The target was [ribosomal protein bS18]-alanine N-acetyltransferase from Sutterella.

Target sequence: MTDGLRFRSVRHGDEEVLAALEAMVEPTPWTVGDFADVLRNGWFCDVLELDDGSIGAWAVVMPVLDEAELLTIGVRPDLQGRGLGRAMLDRMTDAMRTRKCTRCHLEVRESNERAIRLYETSGFVRVGLRKNYYRTAEGREHAVLMTLEFGGEAC

Starting minibinder sequence: MRVYGLKEVKRVLKIDDISFKQLEERGYNVEIEEVILDDGVEYHITVTDKEGNVVYQDVLFFYKRQ

This is the structural model for those sequences.
Amino acid sequence: MTDGLRFRSVRHGDEEVLAALEAMVEPTPWTVGDFADVLRNGWFCDVLELDDGSIGAWAVVMPVLDEAELLTIGVRPDLQGRGLGRAMLDRMTDAMRTRKCTRCHLEVRESNERAIRLYETSGFVRVGLRKNYYRTAEGREHAVLMTLEFGGEAC
Amino acid sequence: MRVYGLKEVKRVLKIDDISFKQLEERGYNVEIEEVILDDGVEYHITVTDKEGNVVYQDVLFFYKRQ
């Protein structure tokens, strides 16, 4: 599936690096404890590994019954703008399809136009808003609620 | 029937029925008001403590075709 990209599952010892990466890209980043919970719960967390063994991208998906939630996805700042976000998202949606999830949900800052476009071009559609959910420097902004329906009868 | 709407509210808030019950047993009042709009439905969630103070609020909107 990867065009020369190396993906792997999260493993013990990644928690601190992932939390540090989250802090670079998210105003309210996931903590070491949050990533430890991912490992304990066995949720889907995959990373893009660079040739030097460092992590360049990551995503966490929580399965809930026959559905899934994309809880976080990120690309290390120096690697952004190179299609890695789409590659990471494709990796996770392929995993969800293999597990026969019926749909995937996510929440995203209304102002994050790049992420919303990525999700829309991947088949996510806007289904609602969580009003004034995210804090900003000037107040608050909505979370856009989006859902990807996986095609096929069995899904 | 708005049963599916309440289900979506619980999903988005990541709250199950046990958590609502535990709040009410501790004296919190949980109020969910459904507001029907032309393009969808809003849910206004308010949690008040025993003294009547609002301790939590949220507003969720879902488009009609969902």

All structures and binding outcomes described here were computed, and no measurement of affinity backs them.

The first variant carried the binder mutation D16S, and computed binding stayed about the same. Neither aspartate nor serine at this position in helix 1 made a steady contact with the target, so removing the charge had no evident interaction to disturb. The starting design remained the running best.

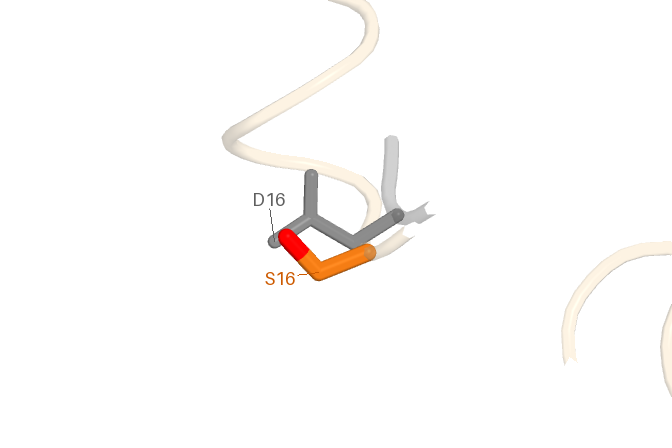
D16S is shown with the old side chain in gray and the new one in orange; target residues, blue in the close-ups, are here too distant to be drawn. Only one of the repeated predictions is pictured each time, with dashes for its possible hydrogen bonds; the text counts only contacts that most of the models share.

E42K, in strand 2 of the binder, was predicted to weaken binding greatly. E42 had formed a salt bridge with target K131, and the lysine variant could not be placed on the target with confidence. Reversing the charge probably turned an attraction into a repulsion, and E42 was retained.

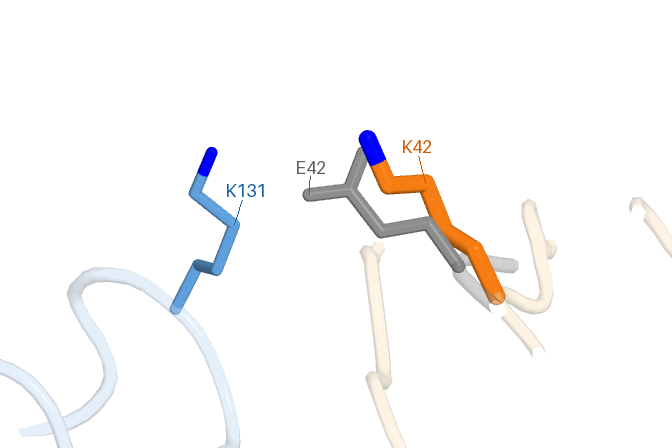
E42K is shown with target K131.

V59I, in strand 3, left predicted binding essentially unchanged. Both valine and isoleucine rested against target K131 and shared a backbone hydrogen bond with it. These two β-branched residues suit a strand similarly, and the extra carbon apparently added little. The mutation was not kept.

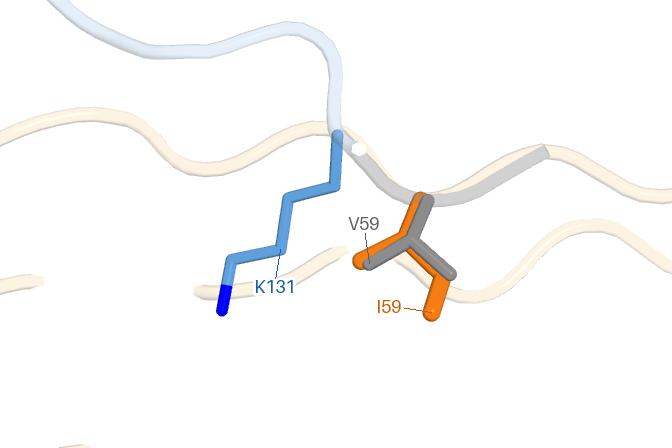
V59I is shown beside target K131.

Computed binding went down when V59W, L60V and F61M were made together. In the running best, binder V59 and F61 had made backbone hydrogen bonds with target K131 and L129, respectively, while binder L60 lay against target R130. The variant had no reliably modelled binding mode and was set aside. Changing three consecutive side chains may have upset the pairing of strand 3 with the target, but no single mutation could be blamed.

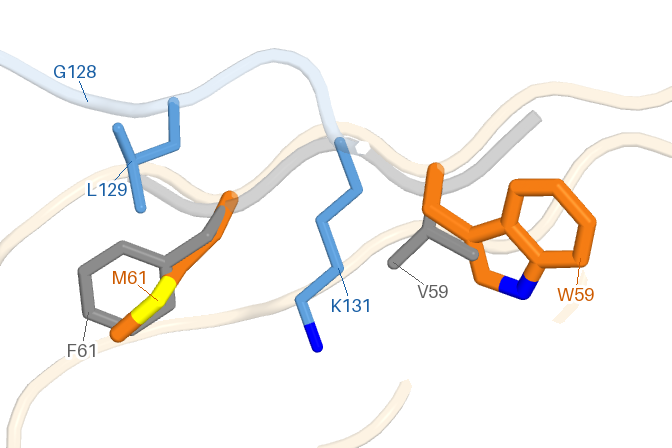
F61M and V59W are shown with target G128, L129 and K131.

The combination of V12I, D16S and D58E was predicted to strengthen binding. In helix 1, I12 kept valine's packing against target R130 and L145 but lost its backbone hydrogen bond to R130, while S16 gained a hydrogen bond to that arginine. In strand 3, E58 preserved the salt bridge to target R130 without the packing that aspartate had made. Elsewhere, binder F61 settled against target L129, and binder K14 lost its salt bridge to target E107.

All three new residues met the same arginine, so a better overall fit around it was plausible. D16S alone had made no clear difference, suggesting that at least one of the other mutations was needed. The triple variant became the running best.

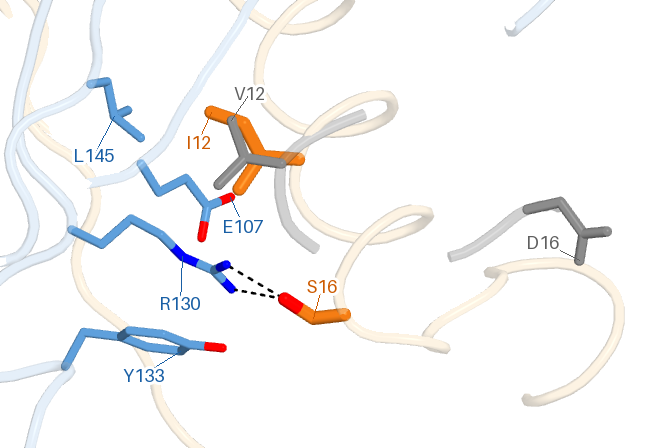
V12I and D16S are shown with target E107, R130, Y133 and L145.

Adding D17G, in a binder loop, was predicted to stabilize the complex. Neither residue touched the target steadily. Elsewhere, binder R2 lost both a salt bridge to target E149 and an unfavorable approach to the like-charged target R103. Glycine can adopt backbone angles that are difficult for other residues and may have eased the loop, but the contacts did not clearly explain the gain. G17 was carried forward.

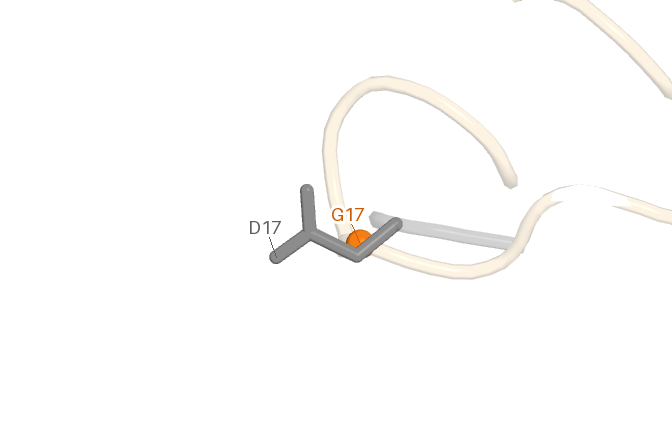
D17G is shown with no target residue near enough to draw.

The R11Y variant was predicted to bind more weakly. From helix 1, R11 had formed a salt bridge with target E69 and had both hydrogen-bonded to and leaned on target H105. Tyrosine merely grazed E69. A neutral, rigid ring was presumably a poor substitute for a flexible cation beside this acidic residue, and R11 stayed.

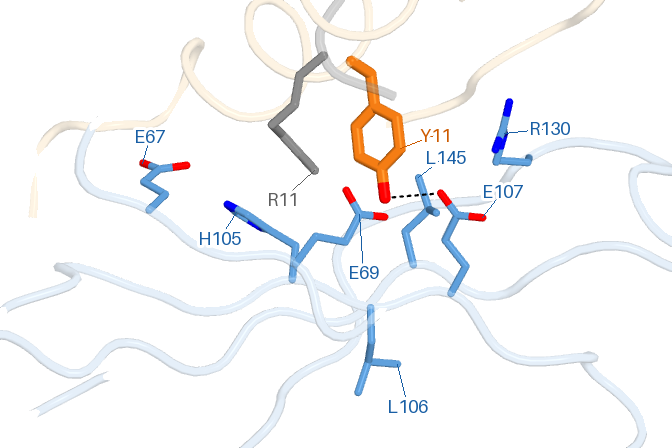
R11Y is shown among target residues including E67, E69, H105 and E107.

Together, Y56L, F61W and F62L were predicted to diminish binding sharply. Along strand 3, Y56 had only brushed target R130, whereas F61 had packed against target L129 and F62 against target L145. No trustworthy arrangement of the complex emerged for the variant, which was discarded. Resizing these side chains may have spoiled the fit of the strand, although their separate effects were unresolved.

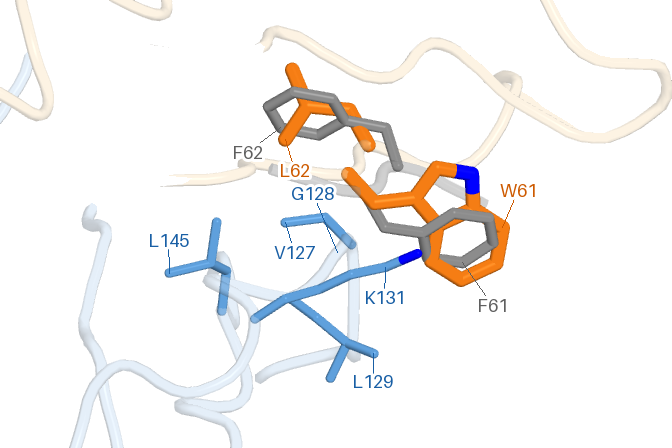
F61W and F62L are shown with target V127, G128, L129, K131 and L145.

With Q22R, in helix 2, computed binding held roughly level. Neither glutamine nor arginine had a lasting contact with the target, so the added positive charge apparently found no partner. The running best was unchanged.

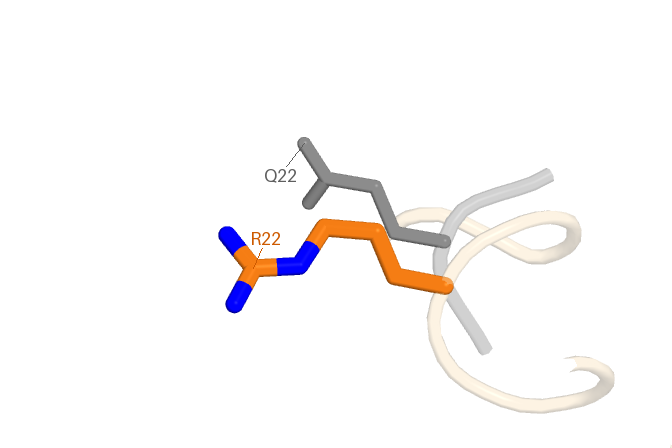
Q22R is shown with no target residue within drawing distance.

A variant combining Y56F, E58W and F61L was predicted to destabilize the complex severely. It removed the hydroxyl of Y56, which lay at the fringe of target R130, the carboxylate of E58, which paired with that arginine, and the ring of F61, which covered target L129. Its position on the target was uncertain. The missing charge at position 58 was one plausible cause, but it could not be separated from the others, and none of the mutations was kept.

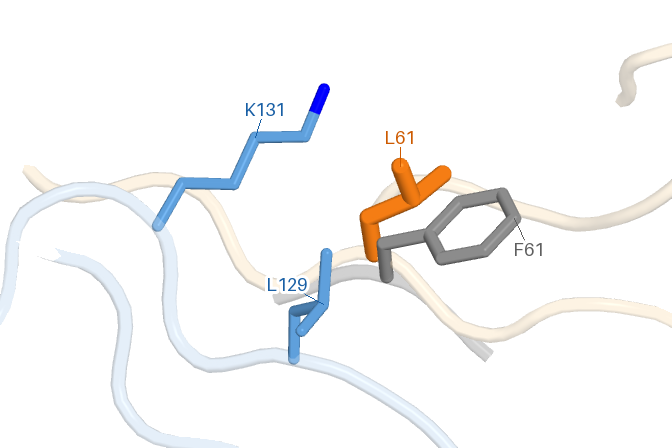
F61L is shown near target L129 and K131, with the variant superimposed on the earlier design's pose.

Y56K on its own sent computed binding far down. Tyrosine had made only glancing contact with target R130, but with lysine the binder shifted on the target and K56 lay against target L65. A positive charge near R130 may have disfavored the original arrangement, which would explain how a marginal contact position could matter so much. Y56 was retained.

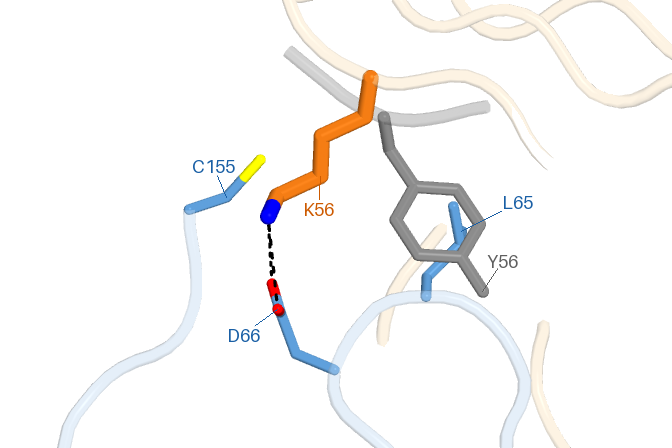
Y56K is shown with target L65, D66 and C155, with the old binder superimposed on the new pose.

E8D, in helix 1, was predicted to boost binding. Binder E8 had sat close to target E67, placing two negative charges together, whereas the shorter aspartate made no persistent target contact. Binder R2 also gained a salt bridge to E67 and came to rest against target R103, despite their like charges. Shortening the acid probably relieved repulsion and may have left E67 more available to R2. This variant became the running best.

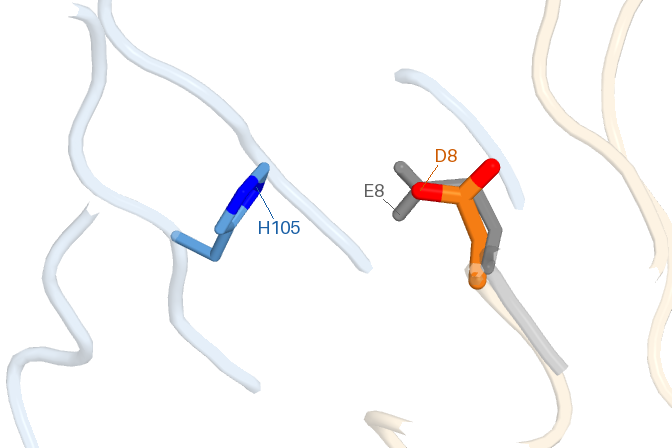
E8D is shown with target H105.

E58D, which restored the starting residue in strand 3, was predicted to weaken binding. Aspartate kept the salt bridge to target R130 and added packing against it, and binder Y56 gained a hydrogen bond to the same arginine. However, binder K7 now approached the like-charged target R103. That repulsion may have contributed, since the local contacts did not account for the loss. E58 was kept, and this single mutation showed that the longer acid was preferred in this background.

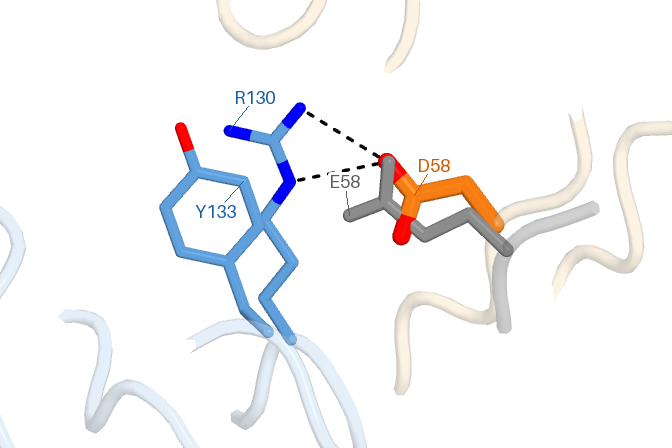
E58D is shown with target R130 and Y133.

Computed binding went down with Y4N, in a loop near the binder's N terminus. Y4 had lain against target V127 and hydrogen-bonded to target T147, while asparagine held no stable contact. Binder R2 also lost its salt bridge to target E67 and its packing with target R103. New contacts from binder M1 to target T147 and E149, and from binder S16 to target Y133, evidently did not compensate. Asparagine probably lacked the reach and nonpolar surface of tyrosine, so Y4 stayed.

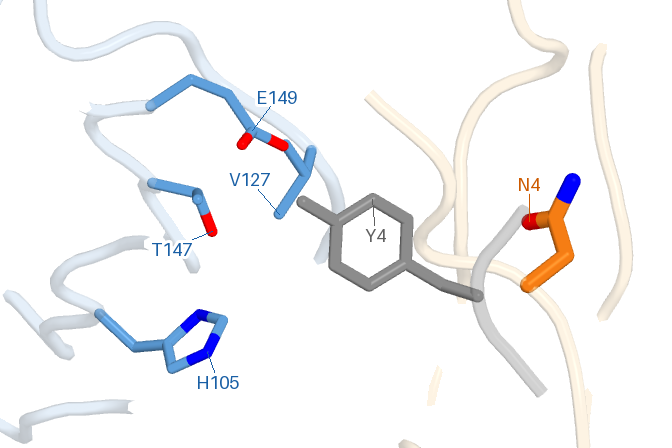
Y4N is shown with target H105, V127, T147 and E149.

The F62V variant was predicted to bind much more weakly. In strand 3, F62 had packed against target L145, but valine only skimmed target V127 and G128. Binder R11 gained a hydrogen bond to target H105, while binder R2 lost its salt bridge to target E67. Hydrophobicity alone seemed insufficient here, because the side chain also had to reach L145. The variant was rejected.

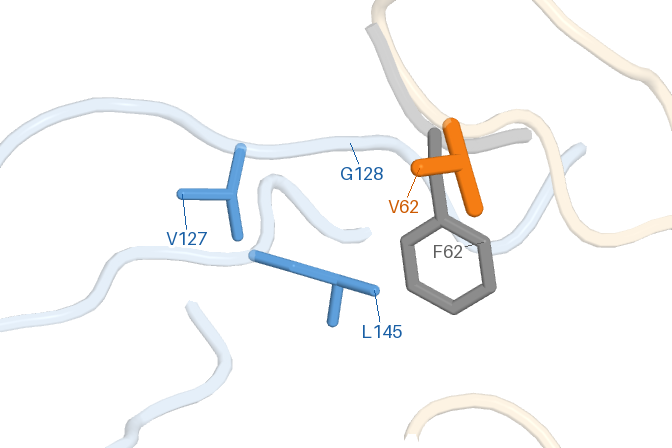
F62V is shown with target V127, G128 and L145.

At the same position, F62E was predicted to diminish binding greatly. Glutamate likewise lost the contact with target L145 and made only faint contact with V127 and G128. Binder R2 gave up its salt bridge to target E67 and its packing with target R103, and binder Y4 no longer rested on target V127. Taken with the valine result, this suggested a need for a large nonpolar side chain, and F62 remained.

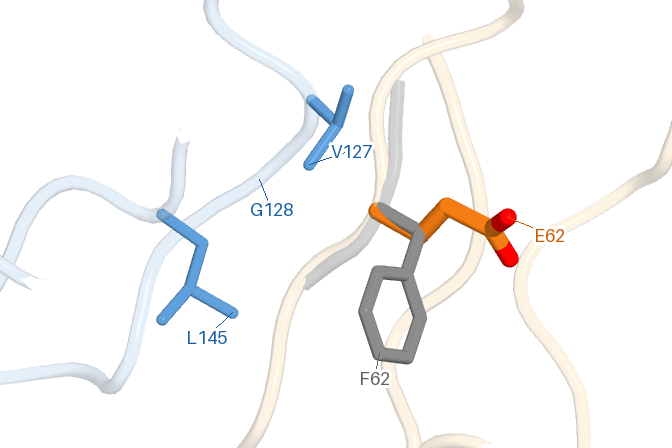
F62E is shown beside target V127, G128 and L145.

R11L, in helix 1, was predicted to destabilize the complex substantially. Leucine lost arginine's salt bridge to target E69 and its packing against target H105, and scarcely reached target V64 and E67. The contacts of binder R2 with target E67 and binder I12 with target L145 also disappeared. Both neutral replacements for R11, aromatic and aliphatic, had thus fared poorly, pointing to a preference for a long, positively charged side chain. Arginine was retained.

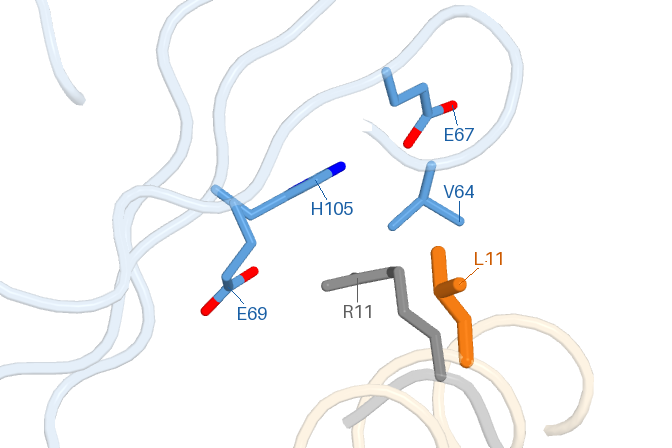
R11L is shown with target V64, E67, E69 and H105.

When Y4E, E42K and F62W were introduced together, computed binding went down steeply. The original residues had engaged target V127 and T147, target K131, and target L145, respectively, and the variant could not be positioned reliably. E42K had been very damaging alone in the starting design and might have sufficed here, so the result said little about glutamate at position 4 or tryptophan at position 62. None was adopted.

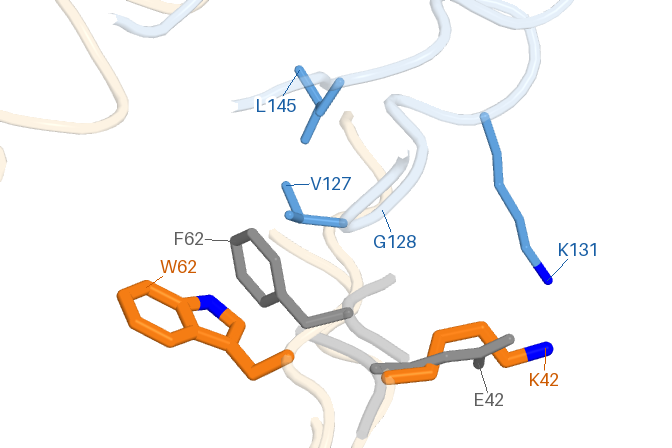
F62W and E42K are shown with target V127, G128, K131 and L145, with the variant overlaid on the earlier design's pose.

I12V, G17D and E58D returned three positions to their starting residues and were predicted to weaken binding greatly. V12 regained its backbone hydrogen bond to target R130, D58 added packing to its salt bridge with that residue, and D17 had no steady target partner. Farther away, binder Y4 lost its hydrogen bond to target T147, and binder I15 lost its packing against target M62 and E69. These losses may have outweighed the local gains. The outcome agreed with the single mutations favoring G17 and E58, but did not isolate position 12. The running best stood.

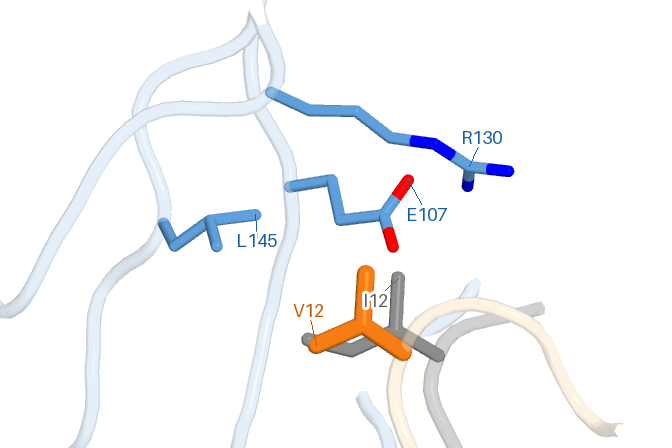
I12V is shown with target E107, R130 and L145.

The best design overall therefore carried E8D, V12I, D16S, D17G and D58E. It was predicted to bind far more tightly than the starting design, and its interface was modelled with confidence.

Final sequence: MRVYGLKDVKRILKISGISFKQLEERGYNVEIEEVILDDGVEYHITVTDKEGNVVYQEVLFFYKRQ

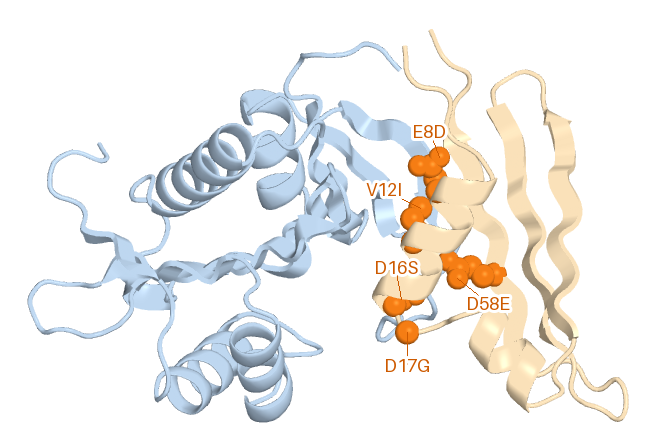
The final complex is shown with the target in pale blue, the binder in pale orange and the side chains that differ from the start as orange spheres.

The predictions favored a binder whose strand 3 paired with the target through backbone hydrogen bonds, from binder V59, F61 and Y63 to target K131, L129 and V127. Around this pairing, they favored a large nonpolar side chain, phenylalanine, at binder position 62 against target L145, and a tyrosine at position 4 that could reach both target V127 and T147. Charges were best matched by binder R11 opposite target E69, binder E42 opposite target K131, and glutamate rather than aspartate at binder position 58 opposite target R130. Binder I12, S16 and L60 also surrounded that arginine, though their individual contributions were not established.

The predictions also preferred two binder residues with no steady target contact: glycine at loop position 17 and the shorter acid at position 8. The changes they advised against were lysine at binder position 42 or 56, near the target's positive R130 and K131, a neutral residue at position 11, a small or acidic one at position 62, and a short polar one at position 4.